# A nanobody on the strands of a VOC domain protein

A tryptophan, with its broad indole ring, was the landmark of this site. It lay among the strands and loops of the target, a VOC domain-containing protein from Pseudomonadota.

Target sequence: MSHQISMTIDVADLTGAMDFYVGALSCDMKKKYSDGWAVVAAGGVNINLVEQPAGSVAAADHKRSYQRHWTPVHLDFGVENVPAAMELVKEHGGTVEGHVTSDGSDFAHCADPFGNGFCLVKT

Starting nanobody: QVQLVESGGGLVQAGGSLRLSCAASGSTSNFIGRGWYRQAPGKERELVAAIMFNGTTAYADSVKGRFTISRDNAKNTVYLQMNSLKPEDTAVYYCNFDRTNLEKGDGAIDEYWGKGTPVTVSS

The predicted pose of the binder on its target:
């Protein structure tokens, strides 16, 4: 048997997070529990967007920060038109950090407004 | 195939306290969140409190500081401690468990609801 997975993304501001993930990345809104917690979906994967203050304790002695930083894990969002999705990312408060178009590849390195790196990948 | 049984409601004087319990039976895996809603006569059902699988909580503004949601995962039970009760808290309180619908594959959420437990706060 295999285990189910889902995602939780801590965010500094839920309203801005919903604008970004629904508006820029076309996630489906599934349920809003409060002004600090909503669930969206990217394809079949549920993503909990949870508002947590910067500096709050996340786990053990690790504190939340929303500055851009590298992590060894990131999401890949499949999109039909990478340049168009890059513009939506920028329009909703994200950042485009690079765009690679070579050997049939088309993908962009991005960050959400909360410091999380992700990619846009042409499908 | 999930049944929810609420208990702990009743009549209480303003300023008093009550503790609601909700026990789940059946398959309880894959729950995203569990919570309490309430509905007063002539009003829409509203969120009171919810708790995510990782312990993150959300509260309606009207109950913050007075109500506390908690859980006992071994018993598949969620609790609502209601302190400093006001006549405005009079309502039927419903337990809610949310679970990802794995059959649809689109991130749909199945909502399970109890039958409700009445709470009356007299002045």
């Amino acid at each position: 048997m295999s285990h189910q997975i889902s995602m939780t993304i801590d965010v500094a501001d839920l309203t801005g997070a919903m604008d970004f993930y629904v508006g820029a990345l076309s996630c489906d809104m599934k349920k809003k529990y409060s002004d600090g917690w909503a669930v969206v979906a990217a394809g079949g994967v549920n993503i909990n967007l949870v508002e947590q203050p910067a500096g709050s304790v996340a786990a053990a002695d690790h504190k939340r920060s929303y500055q851009r930083h590298w992590t060894p894990v990131h999401l890949d969002f499949g999109v039909e038109n990478v340049p168009a999705a890059m513009e939506l990312v920028k329009e909703h408060g994200g950042t485009v950090e690079g765009h690679v178009t070579s050997d049939g590849s088309d993908f962009a390195h991005c960050a959400d407004p909360f410091g999380n790196g992700f990619c846009l990948v042409k499908t | 195939q999930v049944q929810l049984v609420e208990s702990g409601g009743g009549l209480v004087q303003a300023g008093g306290s009550l503790r609601l319990s909700c026990a789940a039976s059946g398959s309880t895996s894959n729950f995203i969140g569990r919570g309490w809603y309430r509905q007063a006569p002539g009003k829409e059902r509203e969120l009171v409190a919810a708790i995510m699988f990782n312990g993150t909580t959300a509260y309606a503004d009207s109950v913050k500081g007075r109500f506390t949601i908690s859980r006992d995962n071994a018993k598949n039970t969620v609790y609502l401690q209601m302190n400093s009760l006001k006549p405005e808290d009079t309502a039927v309180y419903y337990c809610n468990f949310d679970r990802t619908n794995l059959e649809k594959g689109d991130g749909a959420i199945d909502e399970y609801w109890g039958k409700g437990t009445p709470v009356t706060v007299s002045s």

The structures and outcomes here were all predictions, with no affinity measurements behind them. Residues were numbered sequentially along each chain, without an antibody numbering scheme.

At the start, the nanobody's CDR2 loop rested on that tryptophan, target Trp37, while CDR3 reached target Lys30, Lys31, Tyr33 and Asn46, and CDR1 met target Gln4. Each mutant was built on the running best and compared with it.

## CDR3 beside target Lys30 and Asn46

The first mutant combined p.Ala58His in CDR2 with p.Gly107Tyr and p.Ile109Tyr in CDR3, and it scored far below the starting design. Binder Ala58 had grazed target Ser34 and Trp37, the Gly107 backbone had hydrogen-bonded to target Asn46, and Ile109 had leaned on target Lys30 and Val39. With all these side chains enlarged, the nanobody could not be placed reliably, and no single mutation could be blamed.

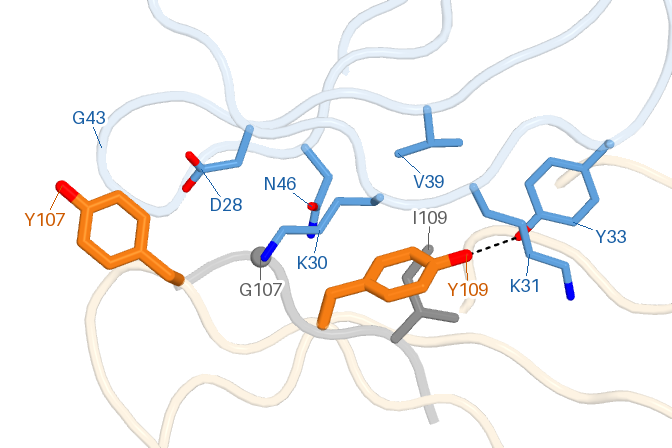
Mutations p.Ile109Tyr and p.Gly107Tyr near target Lys30, Val39 and Asn46, with old side chains gray, new ones orange and target residues blue. Only one of the repeated predictions is pictured each time, with dashes for its possible hydrogen bonds; a bond that most other predictions lack is treated as absent in the text.

On its own, p.Gly107Thr also scored far below the running best. The glycine's backbone bond to target Asn46 gave way to an uncertain binding arrangement. Glycine takes little room and adopts backbone angles that are difficult for branched threonine, and either property might have mattered.

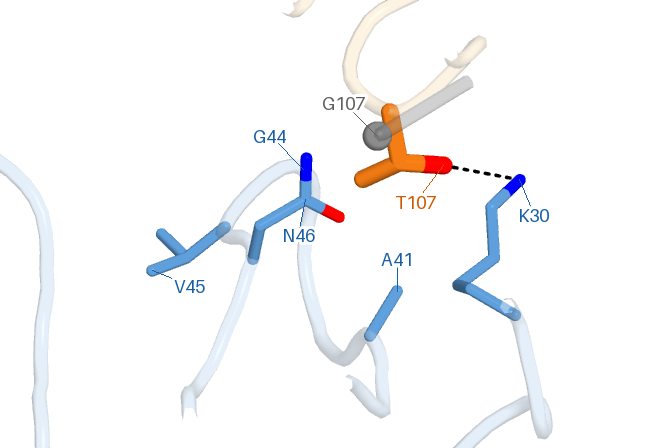
Mutation p.Gly107Thr beside target Ala41, Gly44 and Asn46.

Next, p.Ile109Lys scored below the running best. The isoleucine had lain against target Lys30 and Val39, whereas the lysine mutant had no dependable placement. A positive charge was plausibly unwelcome beside a valine and another lysine.

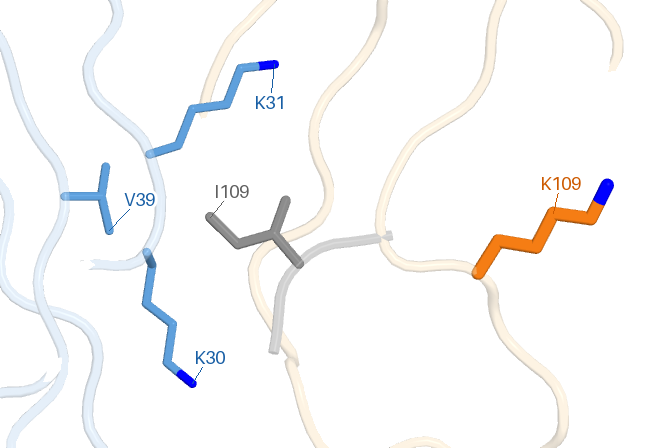
Mutation p.Ile109Lys, overlaid on the earlier design's pose, near target Lys30, Lys31 and Val39.

## Around target Trp37, Tyr33 and the neighboring lysines

In CDR2, p.Met52Trp scored about level with the running best and was not kept. Methionine had touched target Trp37, Asn48 and Val50; tryptophan traded Val50 for Tyr33 and Val39. Binder Phe53, Asn54 and Thr56 gained contacts with target Ser6, Thr8 and Trp37, respectively, while binder Asp98 stopped pressing against target Tyr33. There seemed to be room for a large ring, but no net reward.

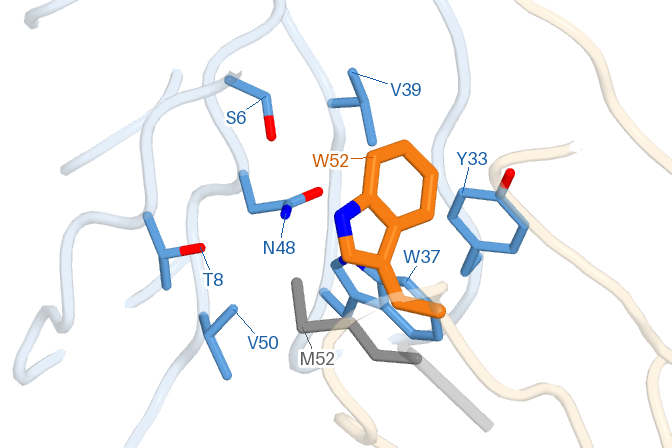
Mutation p.Met52Trp among target Tyr33, Trp37, Val39 and Asn48.

A mutant carrying p.Gly33Ser in CDR1 with p.Asp98Gln and p.Glu111Asp in CDR3 scored below the running best. Binder Gly33 had only brushed target Tyr33 and Trp37, but both acids had formed salt bridges with target Lys31, and Asp98 had also hydrogen-bonded to target Tyr33. The new complex was too uncertain to read. Neutralizing one acid and shortening the other might have weakened the charge pairing, although the serine could have contributed.

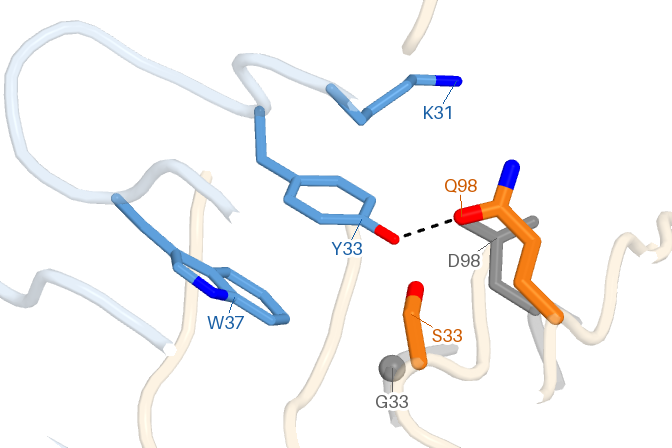
Mutations p.Asp98Gln and p.Gly33Ser facing target Lys31, Tyr33 and Trp37.

With p.Ala108His in CDR3, the design scored much the same as the running best, which stayed in place. Histidine, like alanine, only skimmed target Lys30, and binder Asp98 lost its close fit against target Tyr33. This side chain appeared to lie at the fringe of the interface.

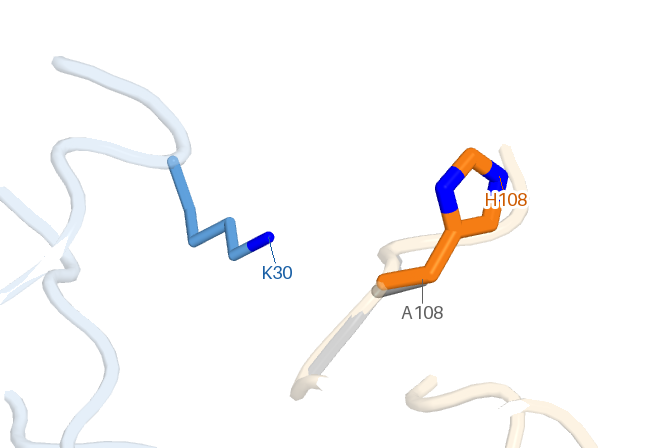
Mutation p.Ala108His next to target Lys30.

## CDR2 and CDR3 across the strands

The CDR2 mutation p.Thr56Tyr scored above the running best and was carried forward. Threonine had scarcely reached target Val50 and Gln52, whereas tyrosine settled against both. The ring's longer reach probably outweighed the loss of packing between binder Asp98 and target Lys31, whose salt bridge survived.

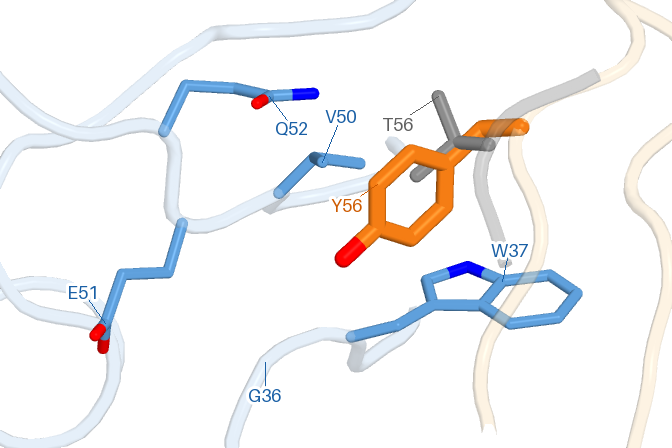
Mutation p.Thr56Tyr alongside target Val50 and Gln52.

On that background, p.Met52Leu scored below the running best. Methionine had spanned target Trp37, Asn48 and Val50, but leucine yielded no trustworthy complex. Since tryptophan had been tolerated, bulk alone was an unlikely cause; leucine's shorter, forked shape perhaps suited this surface less well.

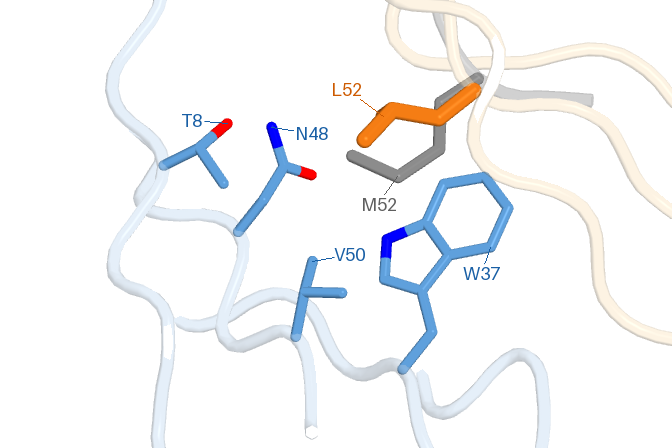
Mutation p.Met52Leu opposite target Trp37, Asn48 and Val50.

Together, p.Phe53Asp in CDR2 and p.Asp98Met and p.Thr100Gln in CDR3 scored far below the running best. Binder Phe53 had lightly touched target Ser6, Asp98 had engaged target Lys31 and Tyr33, and Thr100 had hydrogen-bonded to target Asn46. The mutant's position on the target was unresolved. Methionine could not replace the aspartate's salt bridge, a reasonable suspect, but that effect was not isolated.

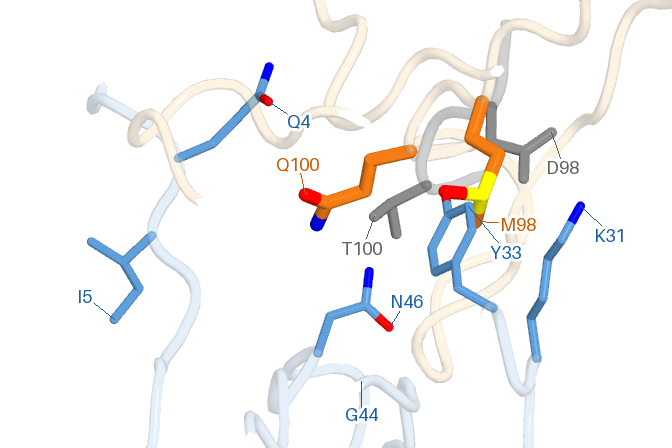
Mutations p.Asp98Met and p.Thr100Gln near target Lys31, Tyr33 and Asn46.

Then p.Ala58Ile in CDR2 scored far above the running best and took its place. Where alanine had hardly met target Ser34 and Trp37, isoleucine sat against the tryptophan. Binder Asn54 also gained a hydrogen bond to target Thr8, and binder Tyr56 gained a hydrogen bond and close contact with target Asp10. Covering the indole with a hydrophobic side chain seemed to seat the whole loop better.

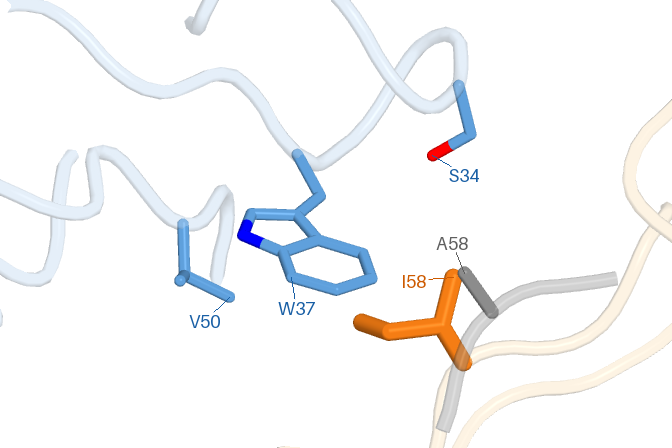
Mutation p.Ala58Ile beside target Ser34, Trp37 and Val50.

## From target Gln4 to Asn46

In CDR1, p.Asn30Leu scored far below the running best. The binder's backbone hydrogen bond to target Gln4 at this position became a simple packing contact. Binder Phe53 came away from target Gln4 and Ser6, while binder Leu102 moved against that glutamine. These small exchanges did not readily explain so large a drop.

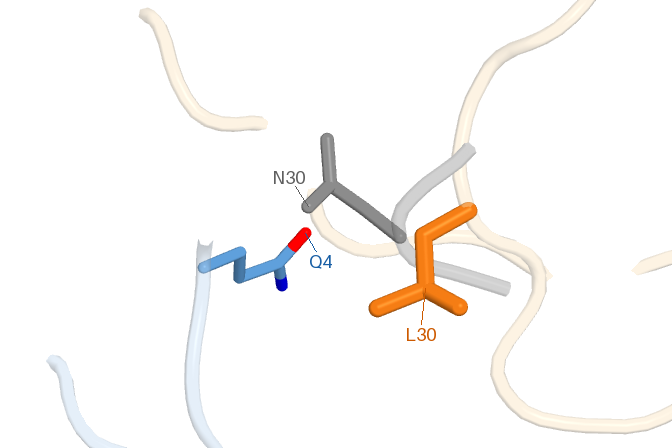
Mutation p.Asn30Leu next to target Gln4.

Back in CDR3, p.Gly107Leu scored below the running best. Leucine lay against target Gly44, Val45 and Asn46, but the backbone hydrogen bond to Asn46 was gone. Taken with the threonine result, this suggested that a close backbone approach was worth more here than added side-chain contact.

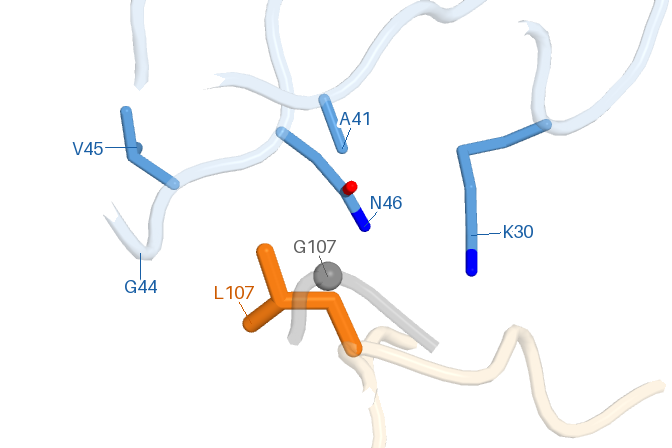
Mutation p.Gly107Leu against target Gly44, Val45 and Asn46.

The combination of p.Ile32Val, p.Ile58Val and p.Glu111Trp, one in each CDR, scored far below the running best. Both isoleucines had rested on target Trp37, and the glutamate had paired with target Lys31. No convincing arrangement emerged for the mutant. Thinner cover for the indole, the missing charge or the bulky new ring could each have been responsible.

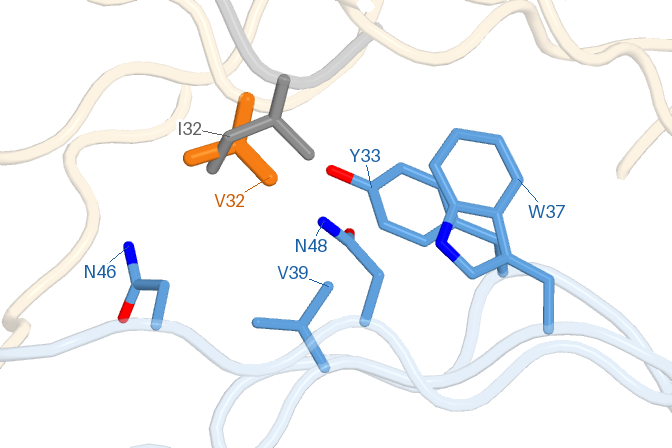
Mutation p.Ile32Val near target Tyr33, Trp37 and Val39.

The CDR3 mutant p.Thr100Tyr scored far below the running best as well. By then the threonine only grazed target Asn46; tyrosine contacted target Ser6 and Asn46 and hydrogen-bonded to Asn48. However, the nanobody shifted. Binder Met52 gained contact with target Tyr33, and Phe53 with target Trp37 and Asn48, but binder Leu47 left Tyr33, Ala50 left Trp37, and Asn30 lost its backbone bond to target Gln4. The ring apparently won its contacts at the expense of the wider fit.

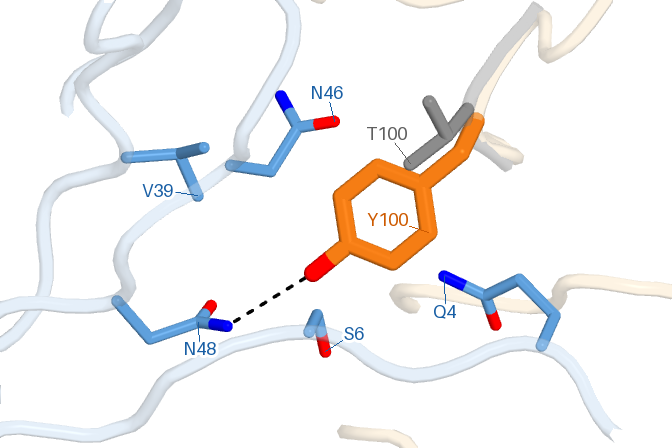
Mutation p.Thr100Tyr among target Ser6, Asn46 and Asn48.

## The rim near target Ser6 and Asp10

Removing a CDR2 side chain with p.Phe53Gly gave a mutant that scored on a par with the running best and was not retained. Phenylalanine had covered target Gln4 and Ser6, while glycine made no lasting contact. Binder Leu102 moved onto target Gln4, and binder Asn30 lost its backbone bond there. Similar losses had accompanied p.Asn30Leu, so they were unlikely to explain that earlier drop by themselves.

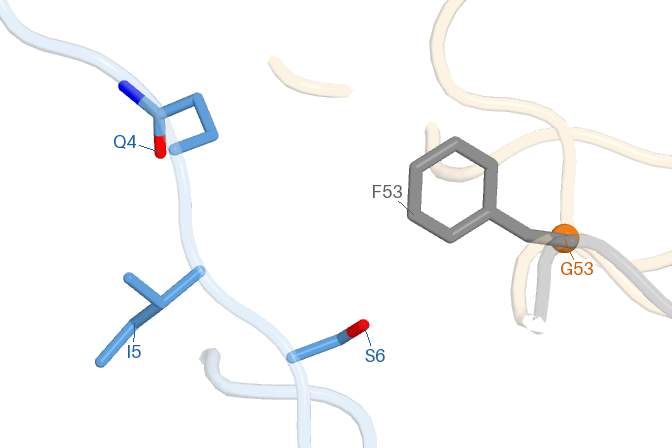
Mutation p.Phe53Gly beside target Gln4, Ile5 and Ser6.

A mutant joining p.Phe31Met in CDR1, p.Tyr56Thr in CDR2 and p.Thr100Glu in CDR3 scored above the running best and was kept. Binder residue 31 retained its backbone bond to target Gln4. The restored Thr56 gave up tyrosine's hydrogen bonds to target Asp10 and Arg64 and merely brushed Val50 and Gln52. Binder Glu100 turned a faint touch on target Asn46 into a snug, hydrogen-bonded contact, and binder Gly107 gained a backbone-to-backbone bond with target Gly44. A better-seated CDR3 might have outweighed the CDR2 losses, but no mutation could be credited separately.

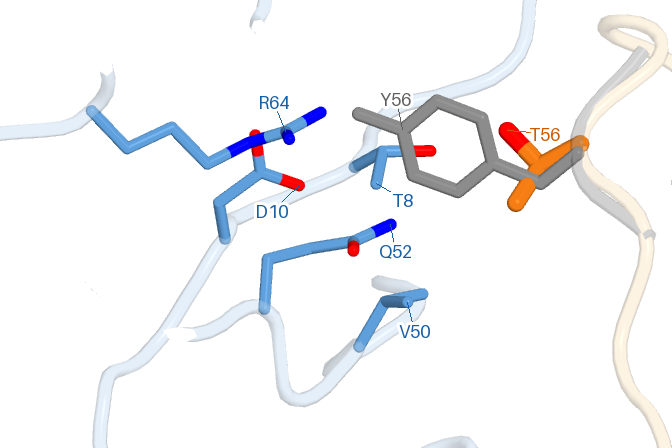
Mutation p.Tyr56Thr near target Asp10, Val50, Gln52 and Arg64.

## The whole interface

That last mutant was the overall best, scoring far above the start with a confidently predicted interface. Its net mutations were p.Phe31Met, p.Ala58Ile and p.Thr100Glu.

Final nanobody: QVQLVESGGGLVQAGGSLRLSCAASGSTSNMIGRGWYRQAPGKERELVAAIMFNGTTIYADSVKGRFTISRDNAKNTVYLQMNSLKPEDTAVYYCNFDRENLEKGDGAIDEYWGKGTPVTVSS

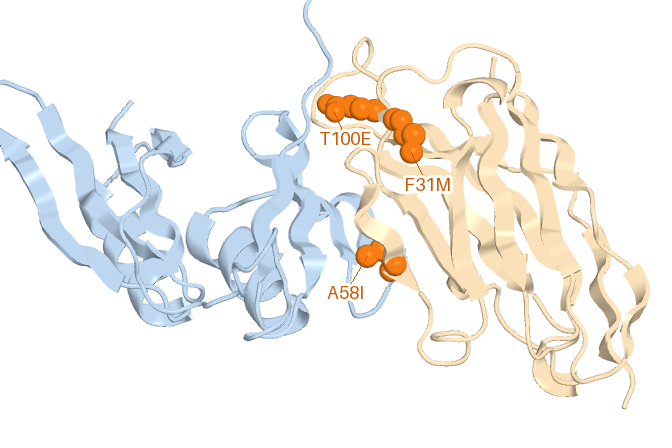
The whole final complex, with the target pale blue, the binder pale orange and side chains that differ from the start as orange spheres.

Above all, the predictions favored hydrophobic cover for target Trp37, supplied by binder Ile32, Ala50, Met52 and Ile58, with framework Leu47 on nearby target Tyr33. Isoleucine at 58 gave the clearest single gain, and position 52 accepted methionine or tryptophan. Tyrosine at 56 helped on its own but proved dispensable in combination.

In CDR3, the favored designs kept Asp98 and Glu111 opposite target Lys31, although those acids were only ever changed alongside other residues. They also kept glycine at 107, whose backbone met target Gly44 and Asn46. The best design placed a flexible, polar glutamate at 100 against that same asparagine.

The predictions argued against leucine at binder positions 30 and 52, tyrosine at 100, threonine or leucine at 107, and lysine at 109. Extra contacts alone did not ensure better predicted binding: they tended to help when the tryptophan stayed covered and the CDR3 backbone kept its hold.